# Side-chain substitutions in a minibinder against an AraC effector-binding domain

The starting design is a helical minibinder of 75 residues, modelled against an AraC effector-binding domain-containing protein from Bacillales.

Target sequence: MIENAAKLPEMEPVMVEHKELKLIGIPCIGLNDMGGKYRHAKEALLSSAKHLPHIVNPQIHYGLWPHGPSQSHPDTHVYILCMEVESYDDIPEWFLRLTVPAHRCVVVANKDGNFEAAGQAVETHLREKGLQTSAGDRTYTICERYNYEGEGFARYSLPLVD

Starting design: MTADEAIEYLRRQPKPGSLHFLWLAQAGEASPGARKIIAKLRSDPEAREKYREILKEKGFSDRTVDEAMRILSEP

The two are predicted to dock like this:
Amino acid sequence: MIENAAKLPEMEPVMVEHKELKLIGIPCIGLNDMGGKYRHAKEALLSSAKHLPHIVNPQIHYGLWPHGPSQSHPDTHVYILCMEVESYDDIPEWFLRLTVPAHRCVVVANKDGNFEAAGQAVETHLREKGLQTSAGDRTYTICERYNYEGEGFARYSLPLVD
Amino acid sequence: MTADEAIEYLRRQPKPGSLHFLWLAQAGEASPGARKIIAKLRSDPEAREKYREILKEKGFSDRTVDEAMRILSEP
């Protein structure tokens, strides 16, 4: 249902069936200089995409947070910056490989990259429609999608319970 | 953006999302909304204390809360 490159209406909540995502990622571990770690991961993904097979779109990145006790402590807090592949074949072993199963979600897009406004719109929609998120129950949370083409277009999403 | 609006947004975020905006700001890539939240927290001691309590309620360790406050106070 959701088109990976398709435009979504600006700041309008949309219920979508998110397809399975095959992701390769670079972990950023520890809050000390996490911003620098994030910049390094972003640059590494962008430069690697030129030489890797099966990259779906090198300008689209996903931020993932694993769930677990490590996330409570500053030395072991983890953020994983990822890009989508069609297949894990011939991907170097030093990339993390993360498959996110297909799920229903509510998505809001914001053309100016304002994840906070998009997130508020998603949360408001869930409350108004009596929908519940399953984000707290998943192994990984994918709330944010970065699209660097066209001024950093942002998508914020929350997965729904069945 | 008001302090109450910023605090309400942060309270509703998934646990890691309550911190994520800080390291994007460290990278110089804070969203427009994140920049407004950071400015509000820097200027309003009551809002900062509410944010500290939110992080504790979400289960972050005292060391993590202190590190988040340190990152928030960076220029």

The binder's second helix lies across the target's Trp65, Tyr79 and Glu144 and reaches the helix bearing Gly35 and Tyr38. Its first and third helices meet the target around Glu116, while its fifth sits beside the target's Leu31 and Asp75.

All structures and binding effects described here come from computation, not from experiment. Each mutant is built on, and compared with, the best design so far, called the incumbent.

## 1. Positions 16, 20 and 24

Changing proline 16 to arginine, histidine 20 to arginine and leucine 24 to methionine, all in the second helix, is predicted to improve binding. Arg16 and Met24 keep their predecessors' contacts with the target's Trp65 and Tyr38, respectively. Arg20, like histidine, touches the target's Trp65 and hydrogen-bonds to Tyr146, but it trades Tyr79 for Phe115 and forms salt bridges with Glu116 and Glu144. A long cation plausibly suits this acidic, aromatic site, although its contribution is not isolated. All three substitutions are carried forward.

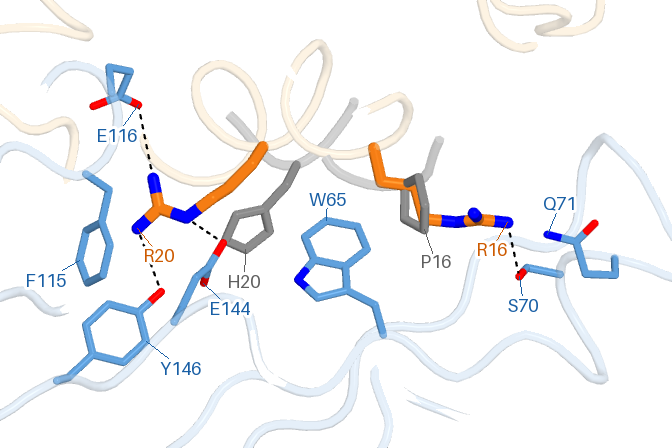
Histidine 20 to arginine and proline 16 to arginine near the target's Trp65, Glu116 and Glu144, with old side chains gray, new ones orange and target residues blue. These views use one predicted model apiece and draw its polar contacts as dashes; a bond that most other predictions lack is treated as absent in the text.

## 2. Positions 12, 27 and 63

With arginine 12 to lysine, alanine 27 to arginine and arginine 63 to glutamate, predicted binding is far weaker, and no reliable complex emerges. Arginine may be too bulky where Ala27 fits against the target's Gly35 and Tyr38, and Glu63 would replace a salt bridge to the target's Asp75 with repulsion. Lys12 keeps a positive charge near the target's Arg127. The incumbent stays.

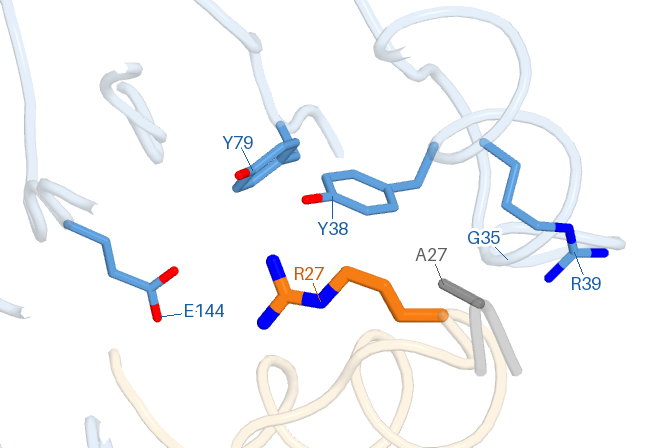
Alanine 27 to arginine, with the target's Gly35, Tyr38 and Arg39.

## 3. Position 26

Glutamine 26 to lysine is predicted to impair binding severely, leaving the binder's placement uncertain. In the incumbent, this second-helix glutamine rests on the target's Gly35 and hydrogen-bonds to its backbone. A neutral amide apparently suits that close approach better than a longer, charged side chain. Glutamine is retained.

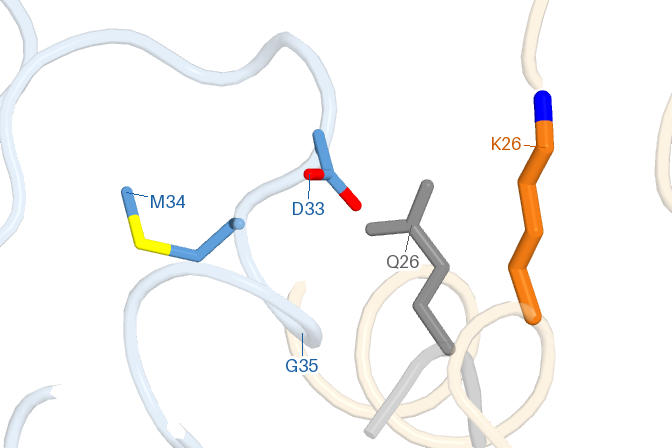
Glutamine 26 to lysine beside the target's Asp33, Met34 and Gly35.

## 4. Positions 16 and 63

Arginine 16 to isoleucine with arginine 63 to lysine gives weaker predicted binding. Ile16 contacts the target's His77 instead of Trp65. Lys63, in the fifth helix, only grazes the target's Asn32 and loses the salt bridge to Asp75, so charge alone seems insufficient there. The binder's Arg20 also loses its salt bridge to the target's Glu116. Neither substitution is kept.

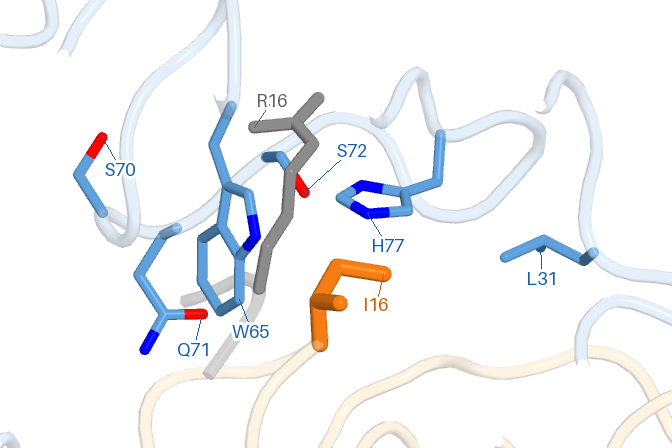
Arginine 16 to isoleucine, with the target's Trp65 and His77.

## 5. Positions 21 and 67

Predicted binding is much weaker after phenylalanine 21 to glutamate and glutamate 67 to aspartate, with no dependable binding mode. Phe21 lies against the target's Glu116, where another carboxylate would probably be repelled. The shorter Asp67 may fall short of the target's Leu31, which Glu67 touches. The incumbent stands.

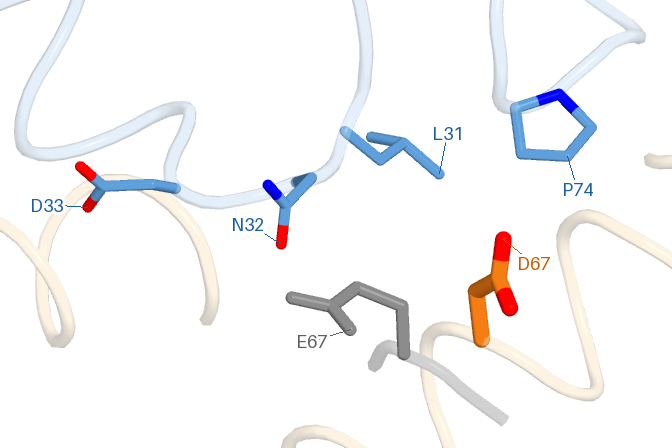
Glutamate 67 to aspartate near the target's Leu31 and Asn32.

## 6. Positions 29 and 31

Glutamate 29 to arginine and serine 31 to tyrosine, both in the loop after the second helix, are predicted to impair binding greatly. The binder finds no convincing position. Arg29 would face the target's Lys42 with like charge where glutamate forms a salt bridge. Tyrosine may crowd the spot where Ser31 hydrogen-bonds to the target's Glu116. The mutant is set aside.

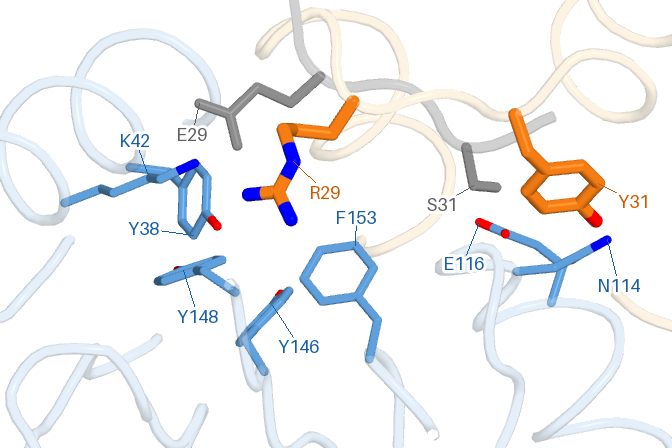
Glutamate 29 to arginine and serine 31 to tyrosine, overlaid on the incumbent's pose near the target's Lys42 and Glu116.

## 7. Positions 20 and 67

Pairing arginine 20 to leucine with glutamate 67 to aspartate makes predicted binding far weaker and the docking unreliable. Leucine cannot reproduce arginine's salt bridges to the target's Glu116 and Glu144 or its hydrogen bond to Tyr146. That loss is a likely cause, though Asp67, opposite the target's Leu31, may contribute. The incumbent remains.

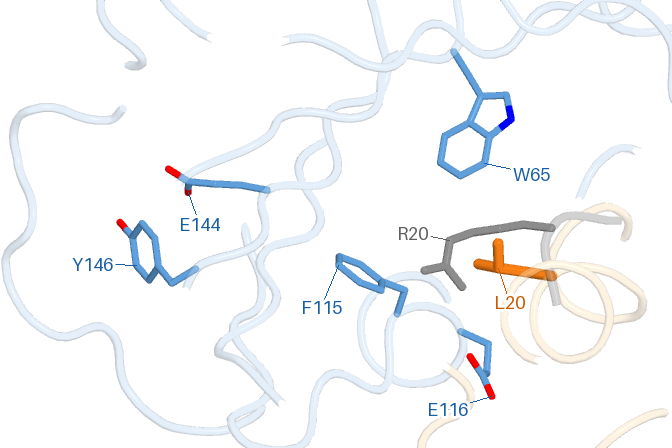
Arginine 20 to leucine among the target's Trp65, Glu116, Glu144 and Tyr146.

## 8. Positions 14, 16 and 21

Proline 14 to glutamine, arginine 16 to leucine and phenylalanine 21 to glutamate are together predicted to impair binding sharply. No trustworthy complex forms. The original side chains rest on the target's Glu123, Trp65 and Glu116, respectively. Losing proline may loosen the loop before the second helix, and Glu21 again sets acid against acid. None is adopted.

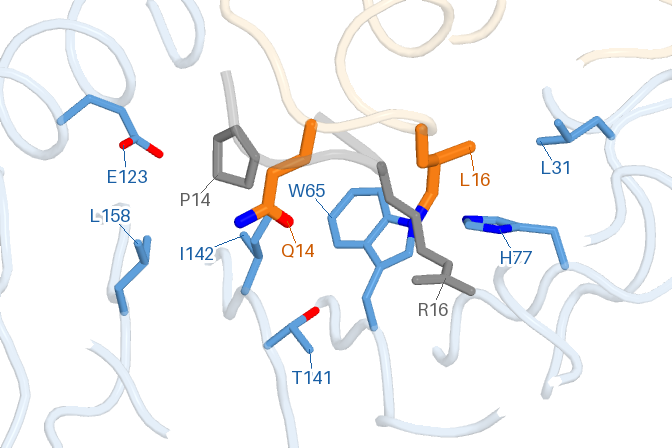
Arginine 16 to leucine and proline 14 to glutamine, with the target's Trp65 and Glu123.

## 9. Positions 9 and 20

For tyrosine 9 to phenylalanine with arginine 20 to asparagine, predicted binding is far weaker. Phe9, in the first helix, preserves tyrosine's contacts with the target's Glu116 and Gln120. The short, neutral Asn20 touches only the target's Trp65, giving up Phe115, Glu116, Glu144 and Tyr146. This points to position 20 as the likelier cause. The incumbent is unchanged.

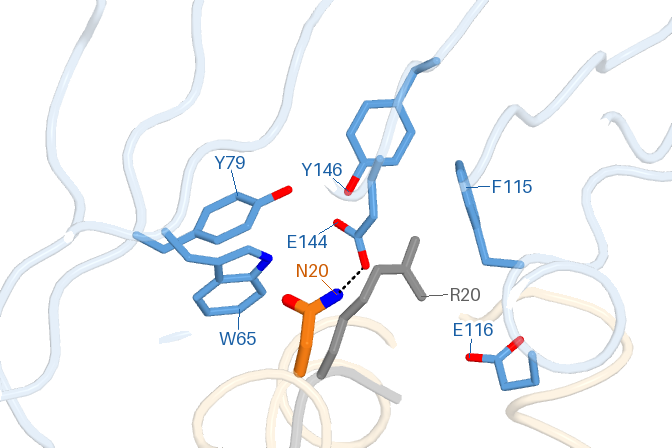
Arginine 20 to asparagine, with the target's Trp65, Phe115, Glu116 and Glu144.

## 10. Positions 13 and 37

Glutamine 13 to leucine with isoleucine 37 to valine yields stronger predicted binding. In the loop after the first helix, Gln13 only brushes the target's Glu116 and Gln120, whereas leucine settles against Glu116, perhaps along its aliphatic portion. Val37, in the third helix, gives up isoleucine's marginal contact with that residue. The binder's Arg12 also no longer sits near the target's like-charged Arg127. Neither substitution can be credited alone, and both enter the incumbent.

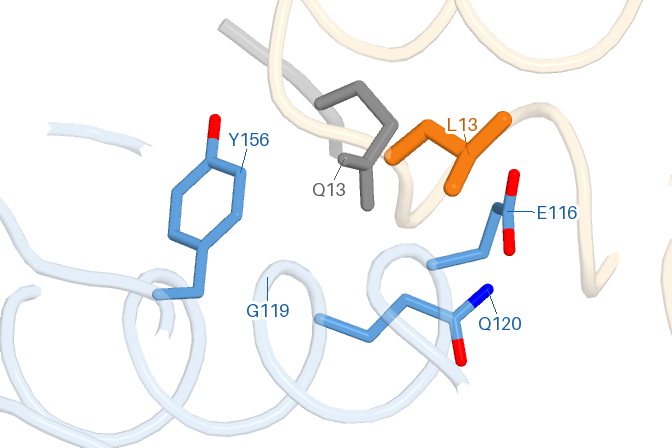
Glutamine 13 to leucine beside the target's Glu116 and Gln120.

## 11. Position 34

Alanine 34 to asparagine, in the third helix, is predicted to improve binding. Alanine scarcely reaches the target's Glu116, whereas asparagine hydrogen-bonds to both Asn114 and Glu116. An amide can donate and accept hydrogen bonds, which probably suits this polar patch. Nearby, the binder's Tyr9 leaves the target's Glu116 to hydrogen-bond with Asn114, while the binder's Phe21 gains a backbone hydrogen bond to Glu116 and Ser31 loses its own bond. This mutant becomes the incumbent.

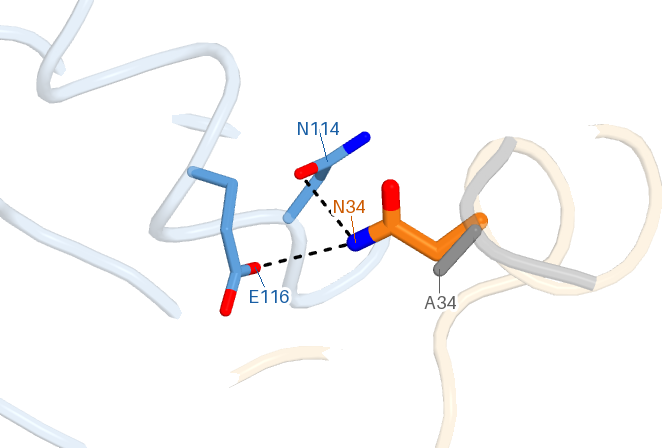
Alanine 34 to asparagine, with the target's Asn114 and Glu116.

## 12. Positions 13, 16 and 19

Leucine 13 to histidine, arginine 16 to tyrosine and leucine 19 to tyrosine leave predicted binding much weaker. His13, Tyr16 and Tyr19 gain hydrogen bonds to the target's Gln120, Gln71 backbone and Leu31 backbone, respectively. However, position 16 leaves the target's Trp65, and the binder's Arg20 and Ala27 lose packing against Glu144 and Gly35. The new rings may shift the second helix at a cost that outweighs the added bonds. The incumbent holds.

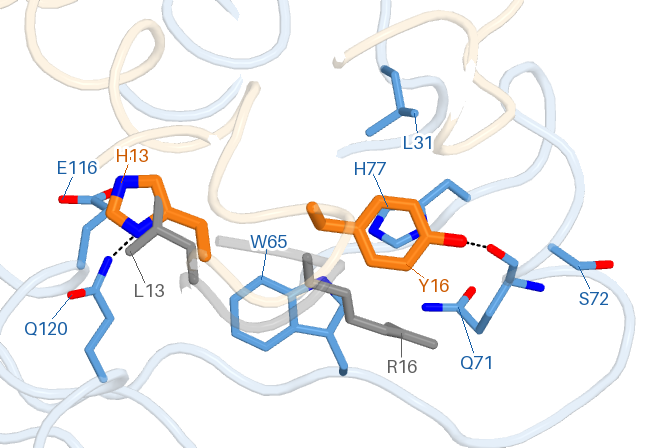
Arginine 16 to tyrosine and leucine 13 to histidine, with the target's Trp65, Gln71 and Gln120.

## 13. Position 12

Arginine 12 to glycine leaves predicted binding essentially unchanged. This first-helix arginine lies against the target's Gln120, and glycine makes a backbone hydrogen bond to it instead. The side chain therefore appears dispensable, but the incumbent keeps it.

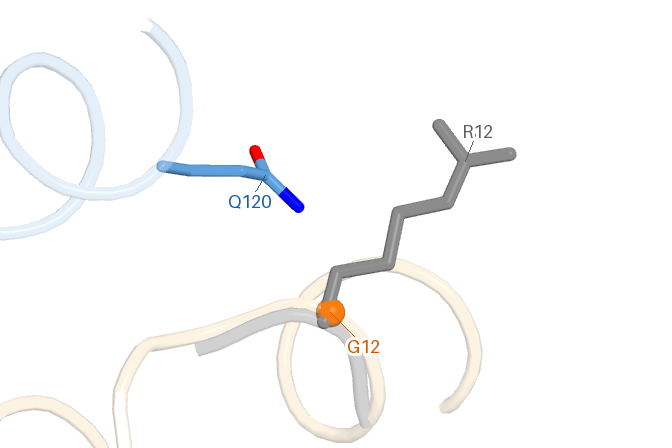
Arginine 12 to glycine next to the target's Gln120.

## 14. Positions 14, 29 and 31

Combining proline 14 to glutamate, glutamate 29 to serine and serine 31 to tyrosine is predicted to impair binding heavily, with no credible docking. Glu14 would bring a negative charge to the target's Glu123. Ser29 cannot form glutamate's salt bridge to the target's Lys42, and Tyr31 may be too large beside Asn114. All three are discarded.

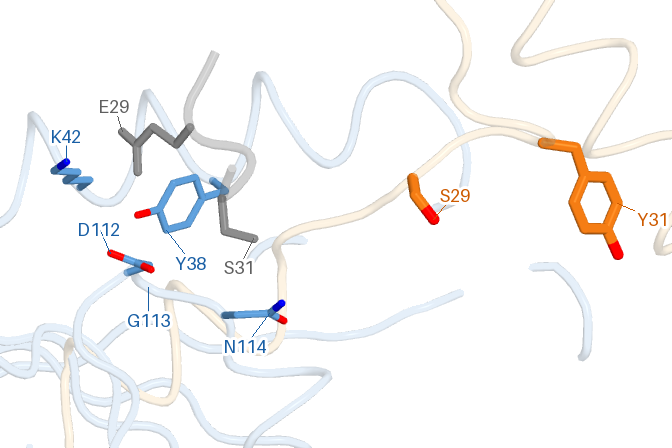
Glutamate 29 to serine and serine 31 to tyrosine, overlaid on the incumbent's pose near the target's Tyr38, Lys42 and Asn114.

## 15. Positions 24, 29 and 31

Predicted binding is far weaker with methionine 24 to valine, glutamate 29 to glutamine and serine 31 to aspartate, and the complex is poorly defined. Valine may not reach the target's Tyr38 as methionine does. Gln29 lacks the charge to pair with the target's Lys42, while Asp31 adds a charge beside Asn114, on an already acidic stretch of the target. The incumbent stays.

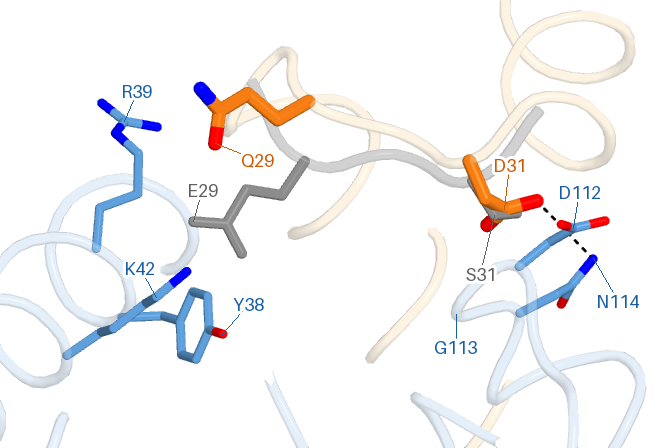
Serine 31 to aspartate and glutamate 29 to glutamine, with the target's Tyr38, Lys42 and Asn114.

## 16. Positions 20, 21 and 29

Arginine 20 to lysine, phenylalanine 21 to tyrosine and glutamate 29 to valine are predicted to impair binding greatly, and no reliable pose results. Lysine lacks the broad guanidinium group that probably lets Arg20 span the target's Glu116, Glu144 and Tyr146. Tyr21 adds a hydroxyl near the target's Glu116, and Val29 cannot bond with Tyr38 or Lys42. Their separate effects are unresolved, and none is retained.

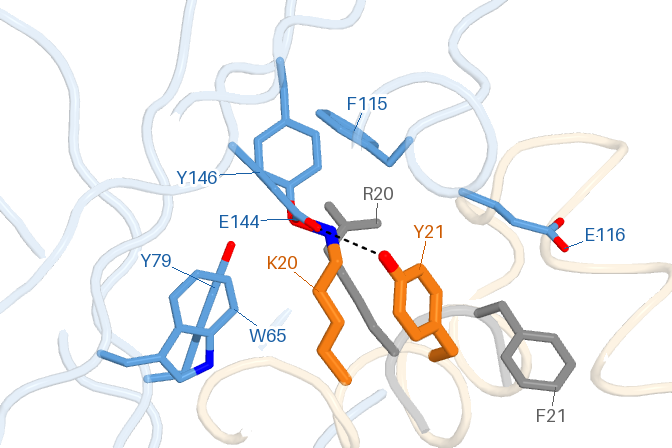
Arginine 20 to lysine and phenylalanine 21 to tyrosine, with the target's Glu116, Glu144 and Tyr146.

## The best design and what the target favors

Mutant 11 is the best overall, carrying Leu13, Arg16, Arg20, Met24, Asn34 and Val37. Its modelled interface is confident, and its predicted binding is far stronger than the starting design's.

Final sequence: MTADEAIEYLRRLPKRGSLRFLWMAQAGEASPGNRKVIAKLRSDPEAREKYREILKEKGFSDRTVDEAMRILSEP

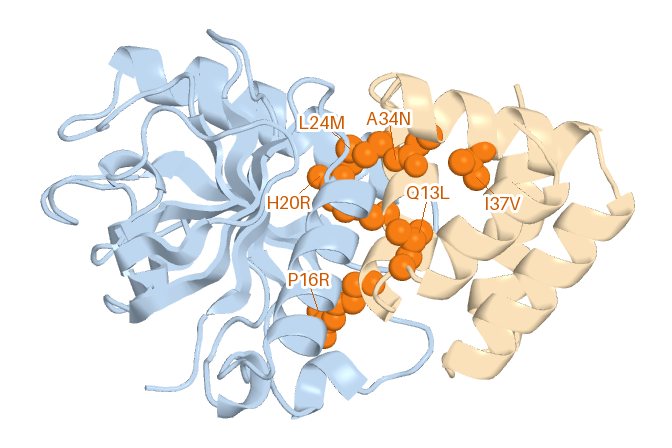
The final complex, with the target pale blue, the binder pale orange and side chains that differ from the start as orange spheres.

The predictions favor an interface centered on the binder's second helix. Arg20 pairs with the target's Glu116 and Glu144, while Arg16 and Trp23 rest on Trp65 and Met24 on Tyr38. Beside the target's Gly35, they favor a neutral amide at position 26 and a small residue at 27. Around this core, they favor Leu13 against the target's Glu116, Asn34 bonding to Asn114 and Glu116, Glu29 opposite Lys42, and Arg63 opposite Asp75. Position 12 appears tolerant.

The predictions disfavor lysine at 26, shorter side chains at 20, loss of the acid at 29, acids facing the target's carboxylates, and added bulk at 27 or 31. Only Asn34, Gln26 and Arg12 are tested by single substitutions, so the other preferences are inferred from contacts and combined mutants.